The binder covers a patch of strands, loops and helix on an Imm33 domain-containing immunity protein from Ferrimonadaceae. Aromatic and aliphatic side chains make up much of this surface, with charged loops alongside. Nothing here has been assayed: the structures and all effects on binding are model predictions.

Target: MTDSQVTQGHRAEWLIVSQQVLDGALPGFVYRERPMGVGDSGWRVFSGEESGEYLAVPAHTQLLGCSELLARLPELAPQLVGPVGRVWERLDGRWTRVSDQGESE

Starting design, an 82-residue minibinder: QRRAALTAEQQRQIEEAKEKARQLAEEARSIPLTRPERMIFSGSLAGFFVLLYEDPEEGLEVAEDFYEYNSEKLEEAKKKNQ

The two are predicted to dock like this:
Amino acid sequence: MTDSQVTQGHRAEWLIVSQQVLDGALPGFVYRERPMGVGDSGWRVFSGEESGEYLAVPAHTQLLGCSELLARLPELAPQLVGPVGRVWERLDGRWTRVSDQGESE
Amino acid sequence: QRRAALTAEQQRQIEEAKEKARQLAEEARSIPLTRPERMIFSGSLAGFFVLLYEDPEEGLEVAEDFYEYNSEKLEEAKKKNQ
């Protein structure tokens, strides 16, 4: 308990994950955006099938510790790597890097 | 319980923040975002809403920066697609 995260309470480094993924949908759209607040890793973990209307309901996303997500889905470890701006999309069972502007690499 | 712990002023501020974020979402509907851009924008909104719910003080603290950042992203997307 030696860094600034302790002064903000008990919140560990967290990410945003959709309820679809927590309910068993395979992750399919994973990206890192600029952190919003204290402890935010910037990572967002979605199935890729969520509509905008689905995501507009607060109960359909959760703040989850990064270590807790990886304990549940250890296969995602390679996708939770990279700088802000990193975008991964699963296509035909394979993760590809996608640019912020929607082009596959 | 989180709502029971908030002052009346904080509750008003939260509702204003939600409304402003909804207006941003409405603006985004008229912009031809690519599928990845739409997912990221929707996810940013979702993240803001869940932060307001889980930690209202932090959510209110970051609200103006959130609006500015996402408005800038929408402006950039509009220029790109015009």

The binder's second helix lies across the target's F29, Y31, F46, L55 and L63, while its third meets the loop from R34 to V38. Each mutant is made from the incumbent, the best design so far, and compared with it. Mutations always refer to the binder.

## Mutant 1

F48→A and V50→N replace side chains that rest on target M36 and L63, respectively. The pair is predicted to underperform the incumbent by far. A48 hardly reaches M36, while N50 stays against L63 and hydrogen-bonds to target T61. That bond probably cannot repay the loss of nonpolar surface.

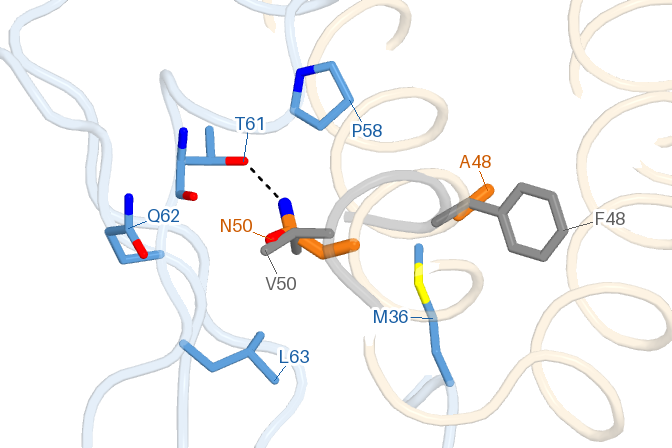
F48→A and V50→N near target M36, T61 and L63, with old side chains gray, new ones orange and target residues blue. Dashes in these pictures mark polar contacts in a single prediction; the text goes by what most predictions agree on, which may be fewer bonds.

## Mutant 2

S44→L removes a hydrogen-bond partner of target E33, E58→R replaces one of the target's V38 backbone, and K80→Y alters a residue grazing target Q101. In the model, the set appears highly detrimental to binding. L44 merely leans on E33, neither R58 nor Y80 holds a contact, and the binder's D65 and Y69 lose target R34. Forfeited polar contacts likely outweigh the gains, which include a salt bridge to target E53.

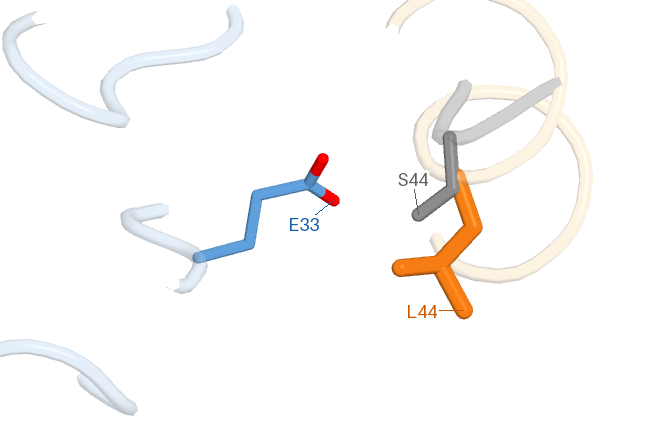
S44→L beside target E33.

## Mutant 3

P36→A changes a residue against target F29 and G102, F49→L one against target P58, and S71→A one with no lasting contact. Given these mutations, the binder is expected to bind better, and all three carry forward. A36 retains F29, and L49 shifts onto target A56. The smaller side chains may seat the helix more comfortably, though no single mutation can be credited.

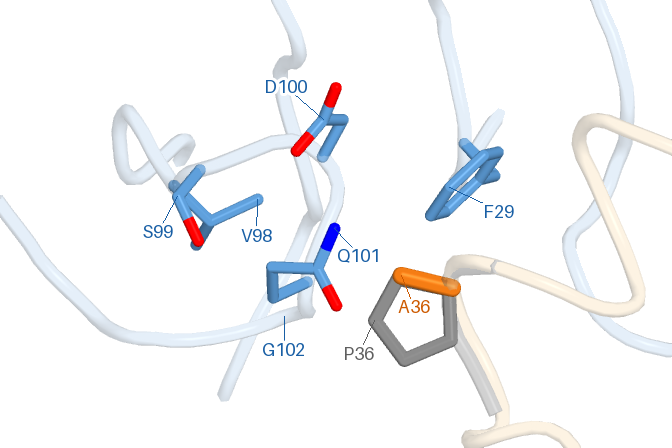
P36→A near target F29 and G102.

## Mutant 4

S42→N alters a serine skimming target G52 and L55; F48→V and Y69→D replace rings against target M36 and R34, respectively. Predicted binding suffers. N42 meets G52, but V48 scarcely reaches M36. D69 forms a salt bridge with R34 while binder D65 loses its own, so the bridge simply moves. Binder E58 also loses its bond to target V38, and the overall cost may reflect this and the missing rings.

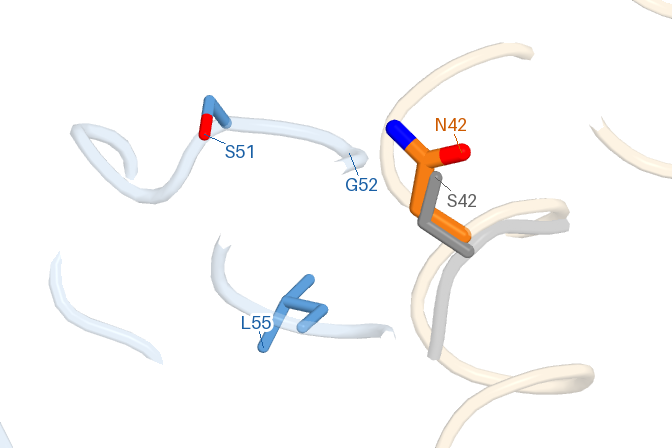
S42→N beside target S51, G52 and L55.

## Mutant 5

A36→Q and A46→L enlarge alanines lying on target F29 and L55, respectively, and E58→P replaces the residue bonded to target V38. The mutant's computed grip is far looser than before. The model cannot place it reliably, so there are no contacts to interpret. Crowding at either alanine, or proline disturbing the third helix, could be responsible.

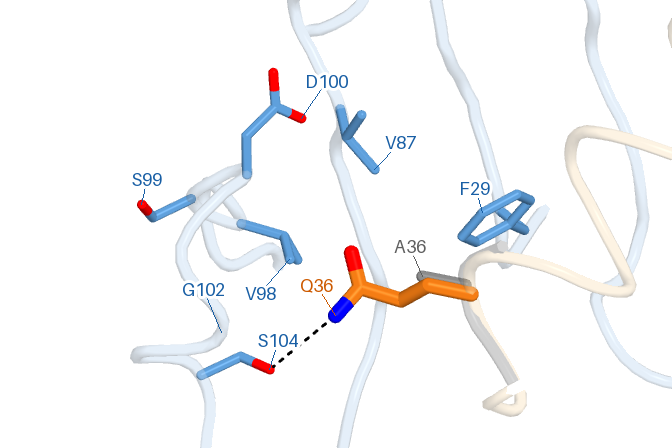
A36→Q near target F29, V87 and V98.

## Mutant 6

E37→T and E54→D shorten residues touching target Q101 and L63, respectively. G43→Q adds a side chain where glycine skims target Y31, E33, F46 and L55. The set is predicted to fall short of the incumbent. Q43 reaches the target's F29, Y31 and F46, but binder M39 loses F46 and binder R35 loses its bond to the target's G48 backbone. Glutamine may be displacing its neighbours, while T37 and D54 retain little or no contact.

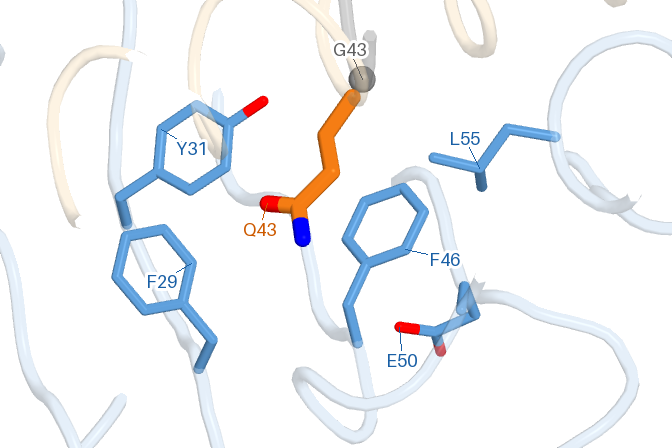
G43→Q among target F29, Y31 and F46.

## Mutant 7

L49→F restores the original ring in place of the leucine on target A56, and D65→Q neutralizes the salt-bridge partner of target R34. The pair appears detrimental to predicted binding. F49 returns to target P58, and Q65 only brushes R34. Losing the charge pair is a plausible cause, though the reversion may contribute.

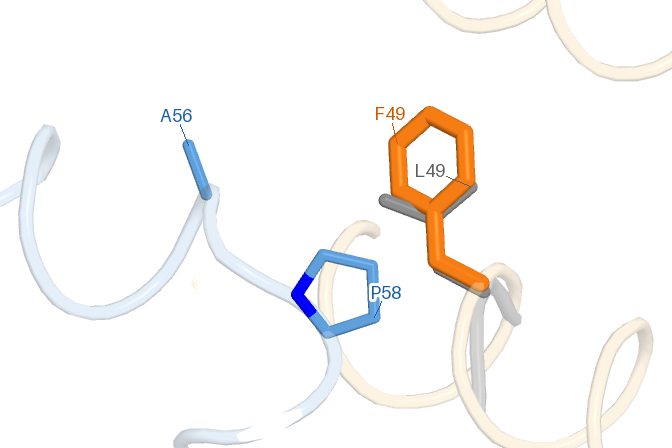
L49→F near target A56 and P58.

## Mutant 8

E37→A trims the residue on target Q101, M39→Y replaces the methionine on target F29 and F46, and S44→F enlarges a serine lightly touching target Y31, E33 and M36. With these, the binder will likely bind much worse. Y39 keeps both aromatic partners and adds hydrogen bonds along the target's G48–E50 loop, so its contacts do not explain the result. F44 presses a nonpolar ring against charged E33, a possible penalty, and A37 leaves Q101.

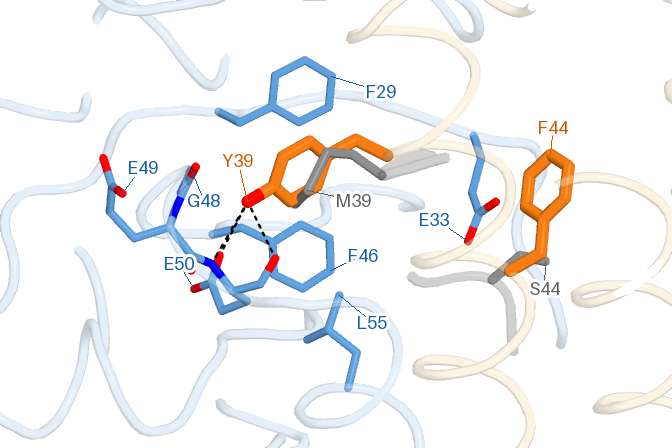
M39→Y and S44→F with target F29, E33, F46 and G48–E50.

## Mutant 9

A36→G strips the methyl group from target F29. I40→N replaces a residue that lies on target F29, Y31 and D100 and bonds to Y31 through its backbone, and E54→N alters a contact with target L63. Modelled binding suffers badly. G36 and N40 make only glancing contacts and the backbone bond disappears, while N54 stays on L63. Uncovering the target's aromatic rings is the likeliest cost.

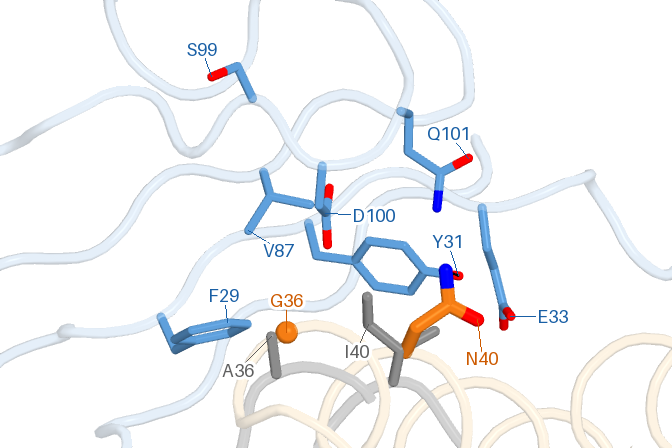
A36→G and I40→N near target F29, Y31 and E33.

## Mutant 10

A36→D puts a charge at the position against target F29, and L49→I moves the branch point of the side chain on target A56. The predicted grip is much looser than before, and no dependable binding arrangement emerges. A carboxylate may be ill suited to the aromatic surface, and isoleucine favors a helix less than leucine does; the two effects cannot be separated.

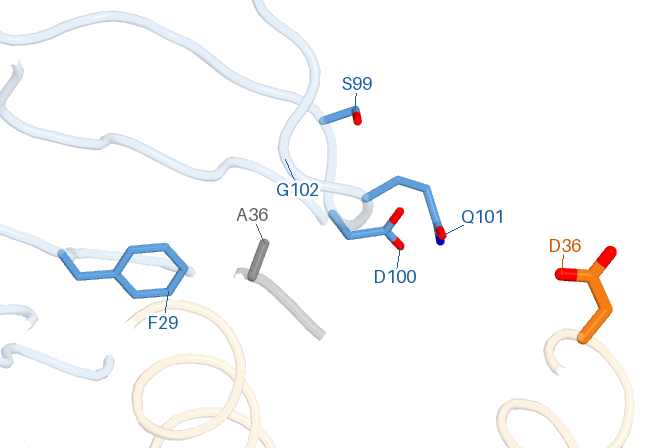
A36→D near target F29 and D100, with the mutant laid onto the earlier design's pose.

## Mutant 11

Q11→R changes a first-helix residue with no stable target contact, and S42→K lengthens the serine skimming target G52 and L55. The pair is predicted to outperform the incumbent, and both mutations carry forward. K42 lies on G52 and hydrogen-bonds to the backbone of target E50. Binder M39 also gains target G48, and binder V50 gains target T61. Lysine's reach and positive charge plausibly suit this acidic loop, though an indirect effect of R11, still without a contact, remains possible.

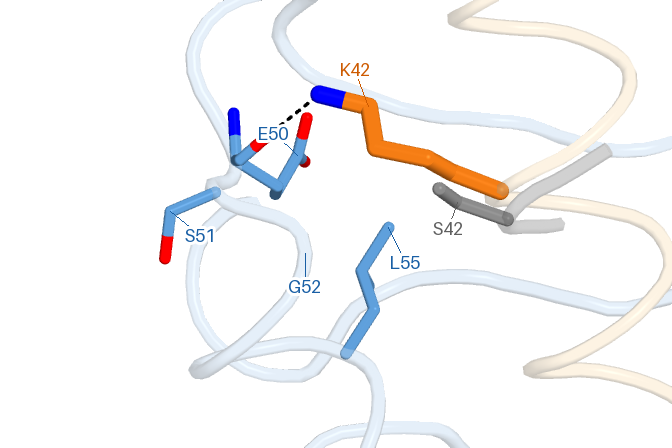
S42→K beside target E50, S51 and G52.

## Mutant 12

V50→N replaces the valine on target T61 and L63, E54→N shortens another L63 contact, and Y67→G removes a ring with no steady target partner. The set appears detrimental in the prediction. N50 hydrogen-bonds to T61 and the target's P58 backbone, while N54 loses L63. The new bonds may only replace ones made with water, and glycine may weaken the third helix.

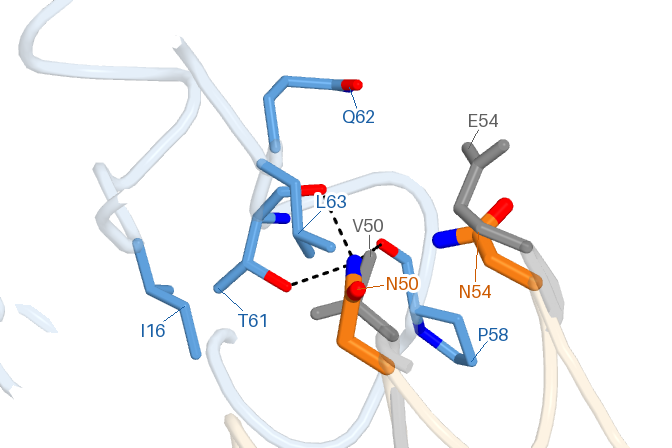
V50→N and E54→N near target P58, T61 and L63.

## Mutant 13

Q13→R alters a residue without a regular target contact, and V50→N again replaces the valine on target T61 and L63. Given this pair, the binder is expected to bind far worse. R13 finds no partner, while N50 touches L63 and bonds to the target backbone at P58 and T61. Asparagine is the likelier cause, since every mutant carrying it loses ground, suggesting that this site prefers a nonpolar group.

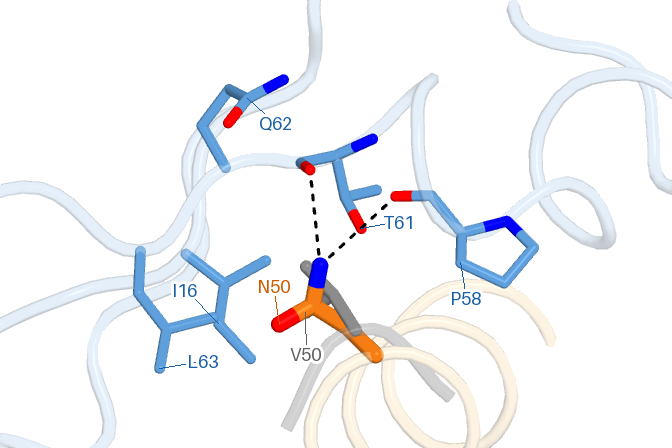
V50→N among target I16, P58, T61 and L63.

## Mutant 14

I40→W, A46→V and F48→Y enlarge the residues on the target's F29/Y31 pair, L55 and M36, respectively. Computed binding suffers severely. The model settles on no trustworthy complex, leaving the cause open, but added bulk may keep the second helix from lying flat.

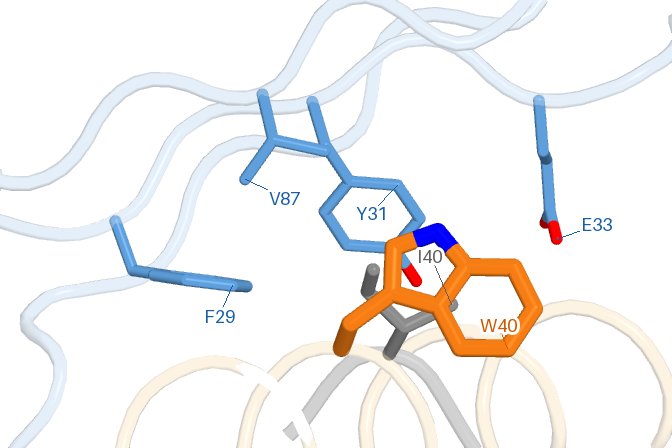
I40→W near target F29, Y31 and V87.

## Mutant 15

F48→Y adds a hydroxyl to the ring on target M36, and E58→M replaces the hydrogen-bond partner of the target's V38 backbone. The predicted grip is about as tight as before, and the incumbent stays. Y48 keeps M36, and M58 rests on target G37. Unless the effects cancel, either ring serves at 48 and the E58 bond is replaceable. This shifts suspicion for the previous mutant toward W40 and V46.

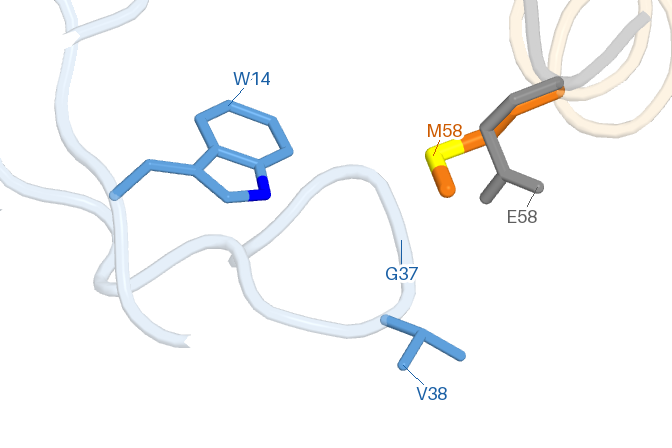
E58→M beside target W14, G37 and V38.

## Mutant 16

R35→D reverses the charge of a residue that bridges to target E89 and bonds to the target's G48 backbone. M39→L replaces the methionine on target F29, F46 and G48. The pair is predicted to trail the incumbent by a wide margin. D35 holds no contact, L39 misses F46, and binder K42 loses its bond to target E50. Repulsion from the acidic surface and shorter reach at 39 may both matter.

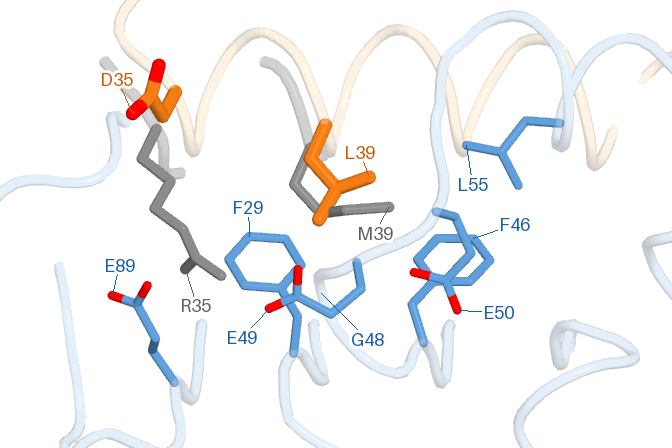
R35→D and M39→L near target F29, F46, G48 and E89.

## Mutant 17

I40→L changes the residue on target F29 and Y31, K42→Y replaces the lysine at target E50 and G52, and L51→V shortens a contact with target M36. The set appears detrimental to modelled binding. L40 and V51 keep their partners, and Y42 lies on G52 and target L55. However, the bonds from position 40 to Y31 and from 42 to E50 vanish, which may explain the decline even though binder R38 picks up the E50 backbone.

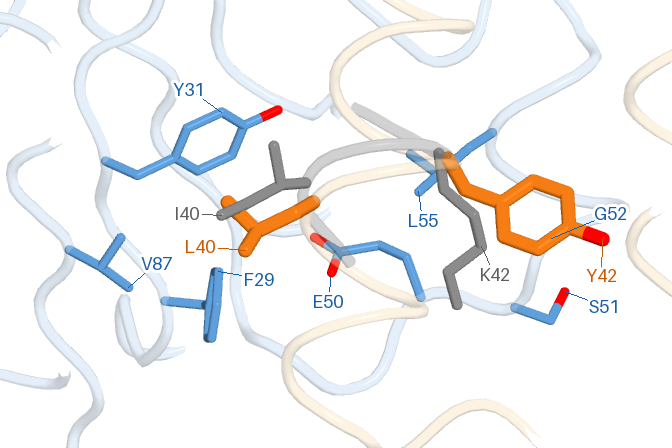
I40→L and K42→Y with target F29, Y31, E50, G52 and L55.

## Mutant 18

M39→D makes the residue on target F29, F46 and G48 short and acidic, and F48→L removes the ring from target M36. So altered, the binder will likely bind much worse. D39 retains only F29, and L48 just grazes M36. Both nonpolar patches lose cover, and burying a carboxylate probably adds to the cost.

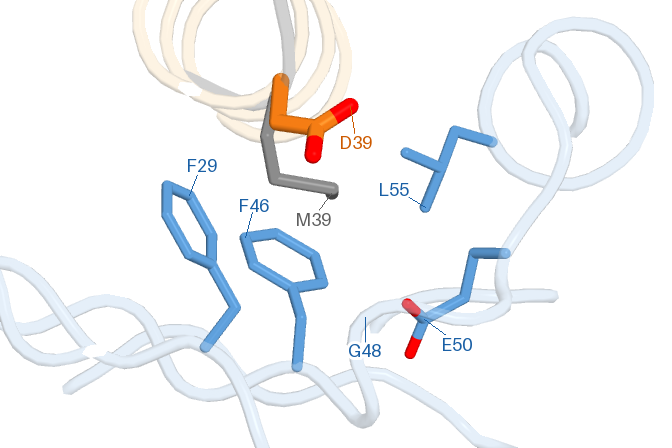
M39→D near target F29, F46 and G48.

## Mutant 19

M39→Q puts an amide at the position on target F29, F46 and G48. S44→L replaces the serine bonded to target Y31 and E33, and K73→E reverses a charge with no persistent target contact. Predicted binding suffers greatly. Q39 misses F46, L44 touches E33 without either bond, and binder D65 loses target R34. The lost bonds and packing are both plausible causes.

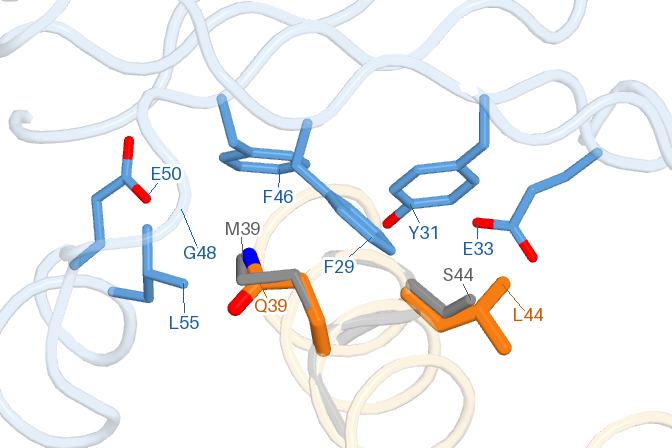
M39→Q and S44→L near target F29, Y31, E33 and F46.

## What the predictions favor

The best design is mutant 11, which carries Q11→R, P36→A, S42→K, F49→L and S71→A. It is predicted to bind better than the start, with a confidently modelled interface.

Final design: QRRAALTAEQRRQIEEAKEKARQLAEEARSIPLTRAERMIFKGSLAGFLVLLYEDPEEGLEVAEDFYEYNAEKLEEAKKKNQ

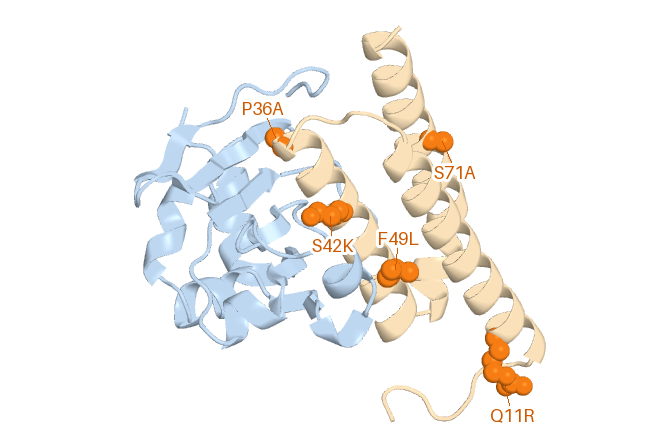
The whole final complex, with the target pale blue, the binder pale orange and side chains that differ from the start as orange spheres.

Because mutations always come in groups, these preferences are inferences. The predictions favor a second helix with closely fitted nonpolar side chains: A36, M39 and I40 over the target's F29, Y31 and F46, alanine at 46 against target L55, leucine at 49 on target A56, and valine at 50 on target T61 and L63. Target M36 appears to want an aromatic ring at binder position 48, either phenylalanine or tyrosine.

Around that core, they favor polar partners matched to the target. Binder R35 serves target E89 and G48, K42 reaches the target's E50 backbone, a small S44 bonds to target Y31 and E33, and D65 pairs with target R34. Binder position 58 seems to accept methionine as well as glutamate.

Avoid added bulk at binder positions 36, 43, 44 and 46, acids at 35, 36 and 39, nonaromatic residues at 48, and asparagine at 40 or 50. New hydrogen bonds alone are a poor guide on this surface: the predictions favor adding them while keeping the existing nonpolar fit intact.